Shaping a nanobody against ribosomal protein bS6

A lysine on a β-strand is the landmark of this site, with three side chains of the starting nanobody gathered around it. It belongs to the target, small ribosomal subunit protein bS6 from Verrucomicrobiota. All structures and binding effects described here come from computation, and none has been measured in a laboratory.

Target sequence: MKTRNYSATIVIDPSGSEGSSNEMIPKLTEAIAQSDGEVNKVVELGQHDFAYPIKKNFTKGTYLQFEITGSPDTPGKIKEKLRLEKKVDRILIECSN

Starting nanobody: QVQLVESGGGLVQAGGSLRLSCAASGAYFSVKAMTWFRQAPGKEREFVAAVQTSIDSTTYLPSVKGRFTISRDNAKNTVYLQMSSLKPEDTAVYYCGGTRILLTKDPKDYDYWGQGTQVTVSS

A model of the two together, with the target as the first chain:
Amino acid sequence: MKTRNYSATIVIDPSGSEGSSNEMIPKLTEAIAQSDGEVNKVVELGQHDFAYPIKKNFTKGTYLQFEITGSPDTPGKIKEKLRLEKKVDRILIECSN
Amino acid sequence: QVQLVESGGGLVQAGGSLRLSCAASGAYFSVKAMTWFRQAPGKEREFVAAVQTSIDSTTYLPSVKGRFTISRDNAKNTVYLQMSSLKPEDTAVYYCGGTRILLTKDPKDYDYWGQGTQVTVSS
């Protein structure tokens, strides 16, 4: 009975049709569900230029914030599940309890 | 600016079915999710099911998953909750809420509410 509340900030590539929040949020929600996480809230924080672009064509990011209930293992599972997702630039997960 | 009107509630025996409707009017374009909540006497409003207005992304309270189905008809700006295999513990006032947040289970995040429709499930 170890439940944790997390805030996950996931930055996605807004380029092309695949990068819209409407296309990405279902994918991210499913990945979180497969990581023993339950998404309770999703907010689009906005689109911002990167101070330190990693990729030449990826100079902006759309910031999505997910509030999640899960297990102590959920953050690691989310990061592993999304490691190869090309549209995901960064993942920051903080425990809120 | 957005008005929500629920309908379809009533009295039904356990194991029965009901379909709730939530008709939306006004400046609906700002609403990102439509959600059913329910409130039994003496309890807080409880999230039941949500659907995003732009795509068919749905979320359910675990205890109703497989029994309840949320859907929408964009031509009528109407969201439905098909309830099957009803149990006495489903008895509540059911509220339709609208929010500018893509997904939230917190009633405080909802900008628009309907008047509610009573669902009573007898044993």

Numbering is sequential along each chain, with no antibody scheme applied. The lysine is target K41, in a stretch of strand from E38 to E44, and a neighboring helix presents N22, I25 and P26. The nanobody's CDR3 loop lies along the strand while CDR2 meets the helix. Each step mutates the running best, initially the starting design, and is compared with it.

1. What happens with S to A at position 54 and L to I at position 103? Binder S54 hydrogen-bonds to target N22. Binder L103 touches target V39 and V42, and its backbone hydrogen-bonds to that of V42. Result: the variant is expected to be a weaker binder and is set aside, with no reliable placement on the target. The missing hydroxyl or isoleucine's branch near the backbone could be responsible.

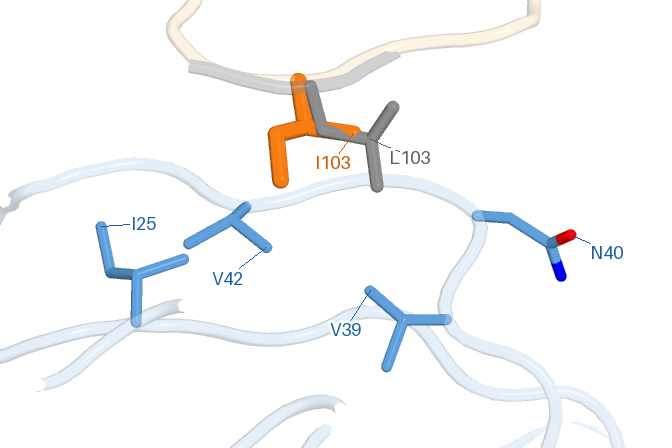
L to I at position 103 near target I25, V39, N40 and V42, with the old side chain gray, the new one orange and target residues blue. These views use one predicted model apiece and draw its polar contacts as dashes; the text counts only contacts that most of the models share.

2. How do two aromatic rings fare, with I to F at position 101 and L to Y at position 103? Binder I101 rests against target K41, and L103 against the two valines. Result: the modelled interface deteriorates, and the starting design stays. The variant's position is uncertain, so neither ring can be singled out.

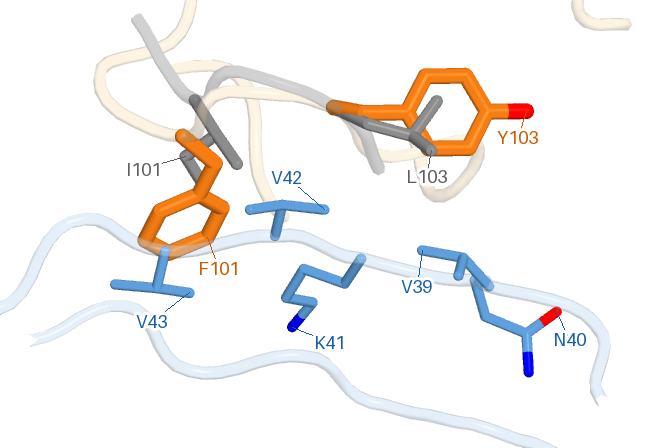
L to Y at position 103 and I to F at position 101, beside target V39 through V43.

3. What if the lysine meets more hydrocarbon, through T to L at position 104 and D to L at position 109? Binder T104 touches target K41, and D109 forms a salt bridge with it. Result: a weaker binder is expected, so both mutations are dropped. No dependable pose emerges. Leucine cannot pair with a charge, which is a plausible cost, though position 104 may contribute too.

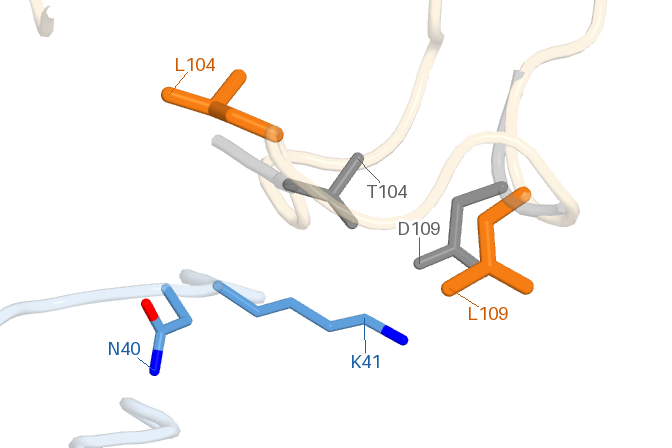
D to L at position 109 and T to L at position 104, overlaid on the earlier design's pose near target N40 and K41.

4. What does L to H at position 103 do alone? The binder's leucine lies against target V39 and V42. Result: the modelled interface deteriorates and leucine stays. There are no trustworthy contacts to inspect, but a polar imidazole is probably a poor partner for two valines.

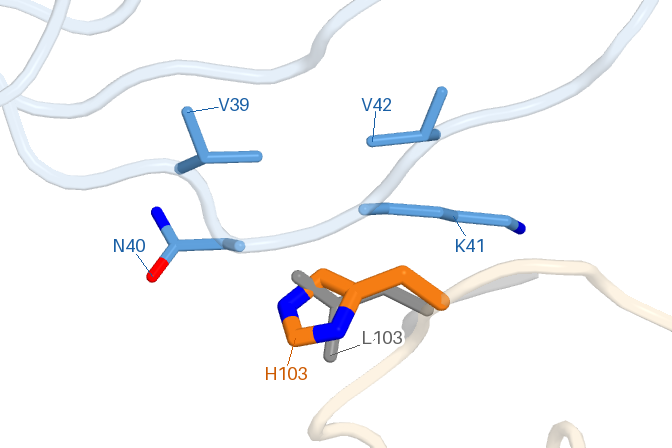
L to H at position 103, beside target V39 through V42.

5. Where do I to L at position 55 and L to Y at position 103 lead? Binder I55 leans on target N22 and P26 in the helix, while L103 meets the valines. Result: this pair is expected to make a weaker binder and is not kept. Its docking is uncertain. Sharing tyrosine with step 2 casts suspicion on that residue, but neither step isolates it.

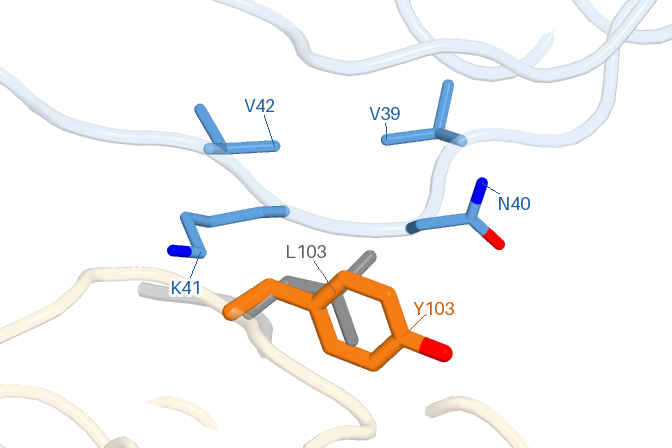
L to Y at position 103, beside target V39 through V42.

6. What follows from Q to W at position 52 with T to L at position 104? Binder Q52 only grazes target I25, and T104 sits against target K41. Result: the modelled interface deteriorates, leaving the running best unchanged. No clear binding arrangement is found. Either larger side chain might crowd its surroundings.

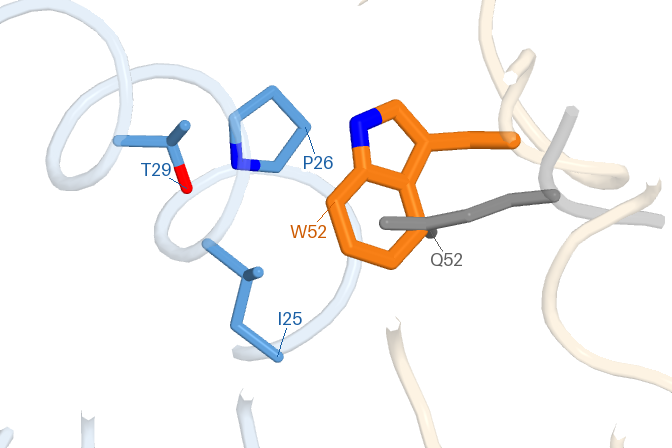
Q to W at position 52, near target I25, P26 and T29.

7. How does the strand respond to L to F at position 103? The binder's leucine contacts target V39 and V42 and holds a backbone hydrogen bond to V42. Result: the variant is expected to be a stronger binder and becomes the running best. F103 keeps those contacts and adds target N40, although binder L102 loses touch with target I25. A flat, nonpolar ring probably covers this part of the strand more fully than leucine.

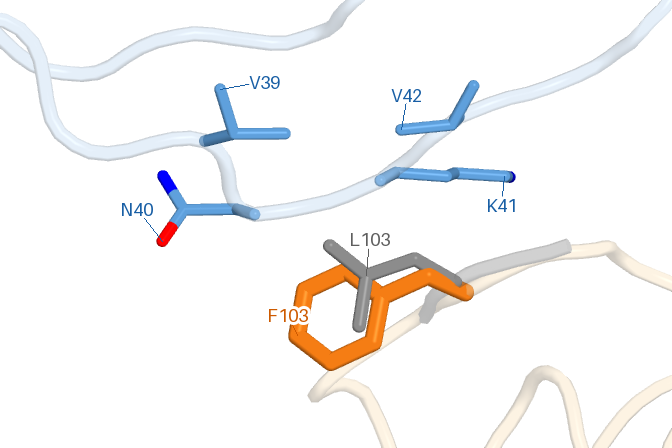
L to F at position 103, beside target V39 through V42.

8. What comes of I to H at position 55 and K to R at position 105? Binder I55 now touches target N22. Binder K105 forms a salt bridge with target E38 and a backbone hydrogen bond with N40. Result: the modelled interface deteriorates, and neither mutation is retained. The variant cannot be placed with confidence. Arginine preserves the charge, so its different shape or the histidine may be the problem.

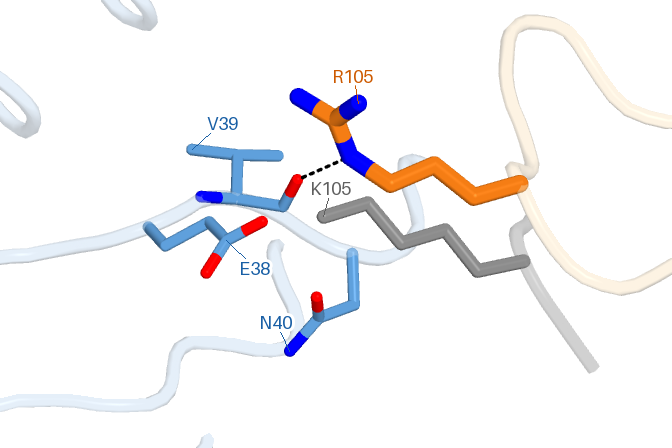
K to R at position 105, near target E38, V39 and N40.

9. What about an acid near the lysine, with I to E at position 101? Binder I101 makes nonpolar contact with target K41. Result: a weaker binder is expected, and isoleucine stays. No reliable pose shows a new salt bridge. Lysine has a long hydrocarbon stem beneath its charged tip, and position 101 may need to cover that stem.

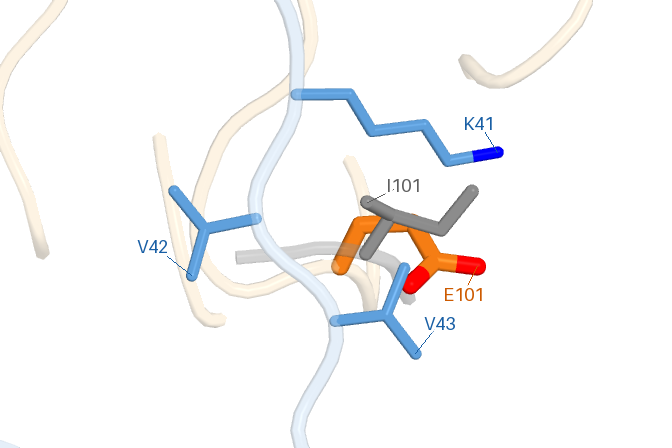
I to E at position 101, near target K41, V42 and V43.

10. What difference does a hydroxyl make, in F to Y at position 103? Binder F103 spans target V39, N40 and V42. Result: the modelled interface deteriorates, so phenylalanine remains. With the pose uncertain, one can only infer that the hydroxyl lacks room or a partner to replace the water it gives up.

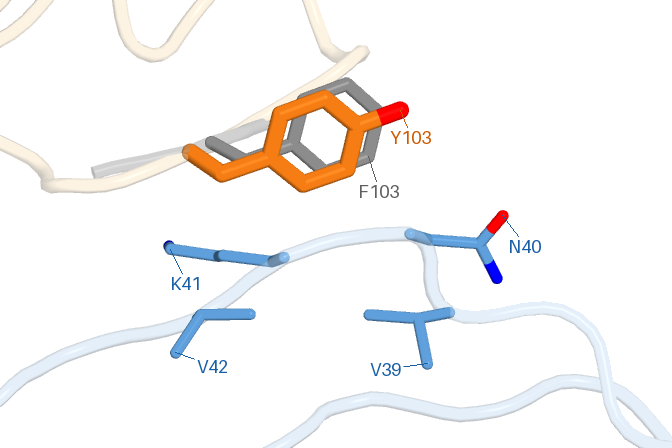
F to Y at position 103, beside target V39 through V42.

11. How do S to E at position 54 and T to S at position 104 work together? Binder S54 now only brushes target N22, and T104 touches target K41. Result: the modelled interface improves, and both mutations enter the running best. E54 and S104 make much the same contacts as their predecessors. Elsewhere, binder I55 regains target P26, binder L102 regains I25, and binder I101 reaches V43. The loops may settle more closely, but the local contacts do not explain the gain, and neither mutation can take sole credit.

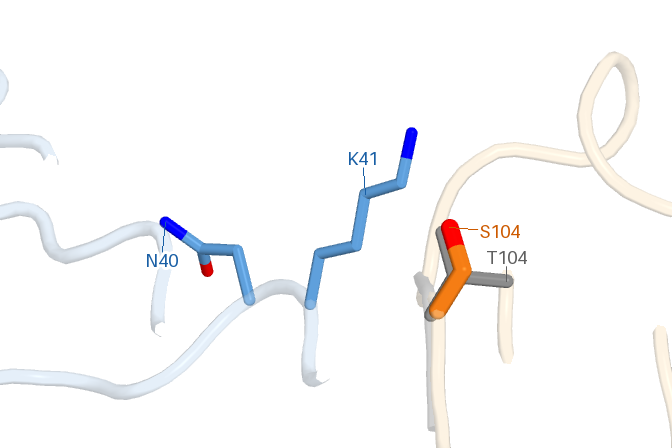
T to S at position 104, near target N40 and K41.

12. What happens between helix and strand with L to Y at position 102? Binder L102 touches target I25, V42 and E44, with a backbone hydrogen bond to V42. Result: the variant is expected to be a much stronger binder and takes over as the running best. Y102 touches the same residues without that hydrogen bond, and binder K32 in CDR1 gains a salt bridge with target E44. Binder I55, I101 and F103 lose target P26, V43 and V39, respectively. The larger ring may fill the space better and shift the nanobody enough to form the new charge pair.

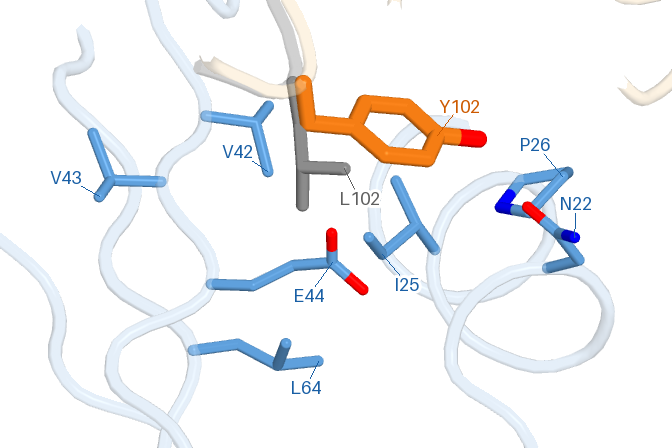
L to Y at position 102, among target N22, I25, P26, V42, V43, E44 and L64.

13. What does a charge reversal do, with K to D at position 105? Binder K105 pairs with target E38, touches N40 and hydrogen-bonds to the N40 backbone. Result: the modelled interface deteriorates sharply, and lysine is kept. D105 preserves the N40 contacts and even adds a hydrogen bond there, but it puts a negative charge close to E38. Trading attraction for repulsion probably outweighs the extra bond.

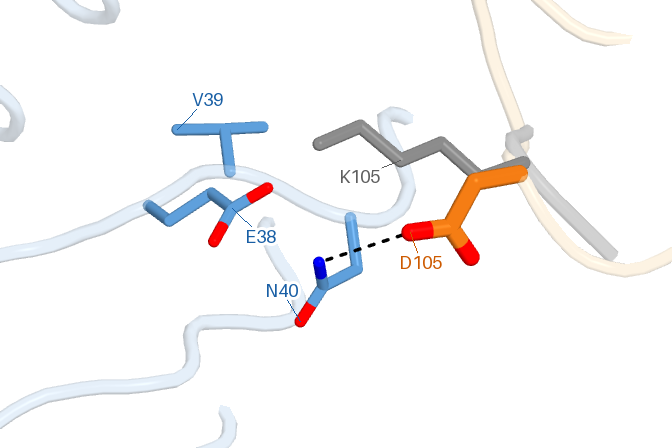
K to D at position 105, near target E38, V39 and N40.

14. What is the effect of E to I at position 54 with S to R at position 104? In the running best, binder E54 hydrogen-bonds to target N22, and S104 lies against target K41. Result: a much weaker binder is expected, and the pair is discarded. No convincing pose is found. Isoleucine cannot make the side-chain hydrogen bond, and arginine brings bulk and positive charge near K41, so either or both could be responsible.

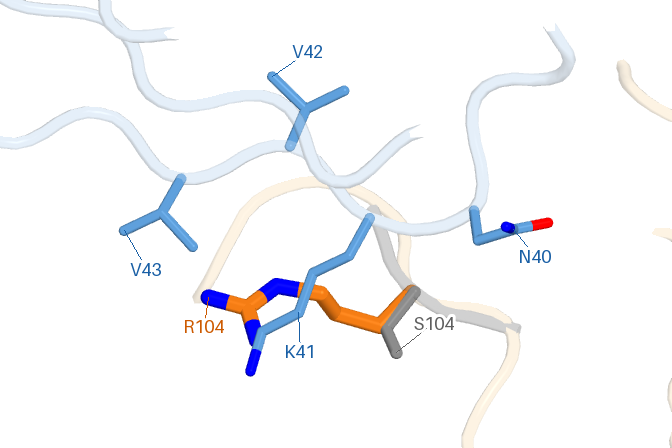
S to R at position 104, overlaid on the earlier design's pose near target N40 through V43.

15. How does an acid fare on the strand, with F to E at position 103? Binder F103 now covers target N40, K41 and V42 and retains its backbone hydrogen bond to V42. Result: the modelled interface deteriorates greatly, and the running best stands. E103 keeps the backbone bond but loses the side-chain packing and forms no salt bridge with K41. The backbone bond alone is apparently not enough.

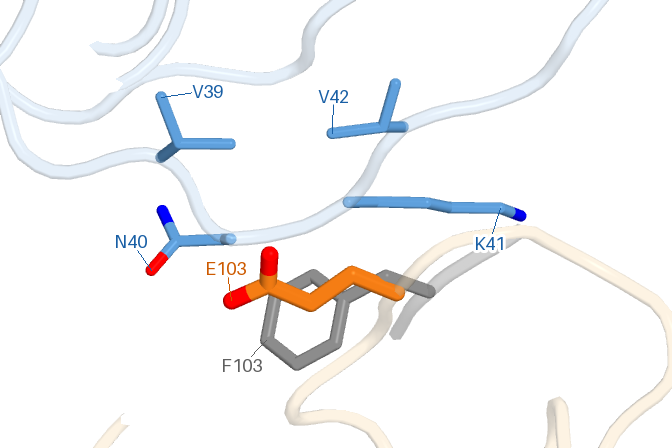
F to E at position 103, beside target V39 through V42.

16. What about a larger ring, with F to W at position 103? The binder's phenylalanine lies across target N40, K41 and V42. Result: the variant is expected to be a weaker binder and is not adopted. W103 keeps N40, V42 and the backbone bond, and reaches V39 while losing K41. The indole may fit less snugly, though the contacts alone do not settle why.

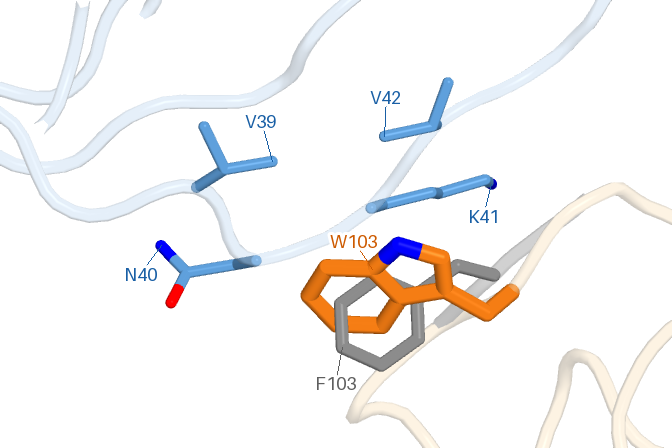
F to W at position 103, beside target V39 through V42.

17. How does F to Y at position 103 behave now that positions 102 and 104 have changed? Binder F103 again starts against target N40, K41 and V42. Result: the modelled interface deteriorates, and phenylalanine stays. Y103 holds N40, V42 and the backbone bond but loses K41. As in step 10, the hydroxyl seems a poor match for this spot.

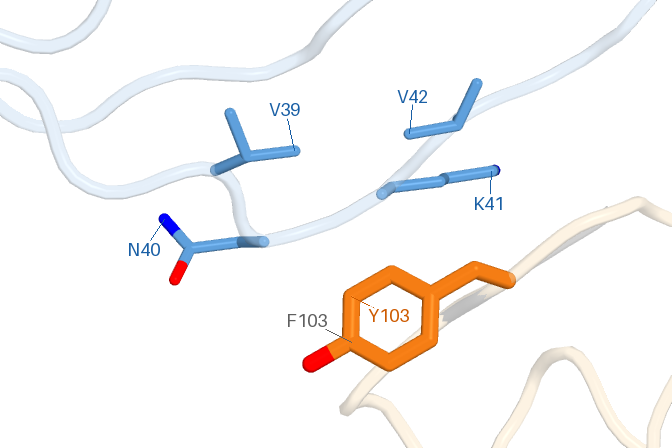
F to Y at position 103, beside target V39 through V42.

The overall best is the design from step 12, carrying S to E at position 54, L to Y at position 102, L to F at position 103 and T to S at position 104. Its interface is predicted with confidence, and it is expected to be a much stronger binder than the starting nanobody.

Final nanobody: QVQLVESGGGLVQAGGSLRLSCAASGAYFSVKAMTWFRQAPGKEREFVAAVQTEIDSTTYLPSVKGRFTISRDNAKNTVYLQMSSLKPEDTAVYYCGGTRIYFSKDPKDYDYWGQGTQVTVSS

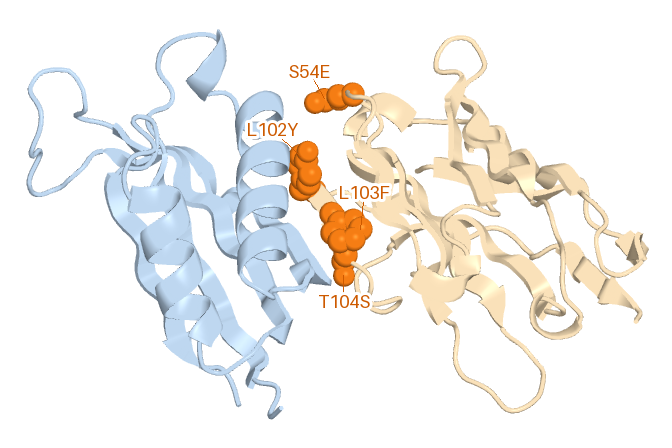
The whole final complex, with the target pale blue, the binder pale orange and side chains that differ from the start as orange spheres.

What does this target want from a binder? The predictions favor a CDR3 that hydrogen-bonds to the backbone of target N40 and V42 and presents two particular rings. Binder position 102 does much better with tyrosine than leucine against target I25, V42 and E44. Position 103 prefers phenylalanine over the smaller leucine, the larger tryptophan and the more polar tyrosine, histidine and glutamate.

The favored design also matches the strand's charges, with binder K105 facing target E38, binder K32 facing E44 and binder D109 facing K41. Nonpolar I101 and small S104 flank that lysine, while binder E54 and I55 meet target N22 on the helix. The preferences at 54, 55, 104 and 109 are tentative because those positions changed only in pairs, and K32 is untested. The predictions argue against acids at binder positions 101, 103 and 105 and, less firmly, against bulk at 104.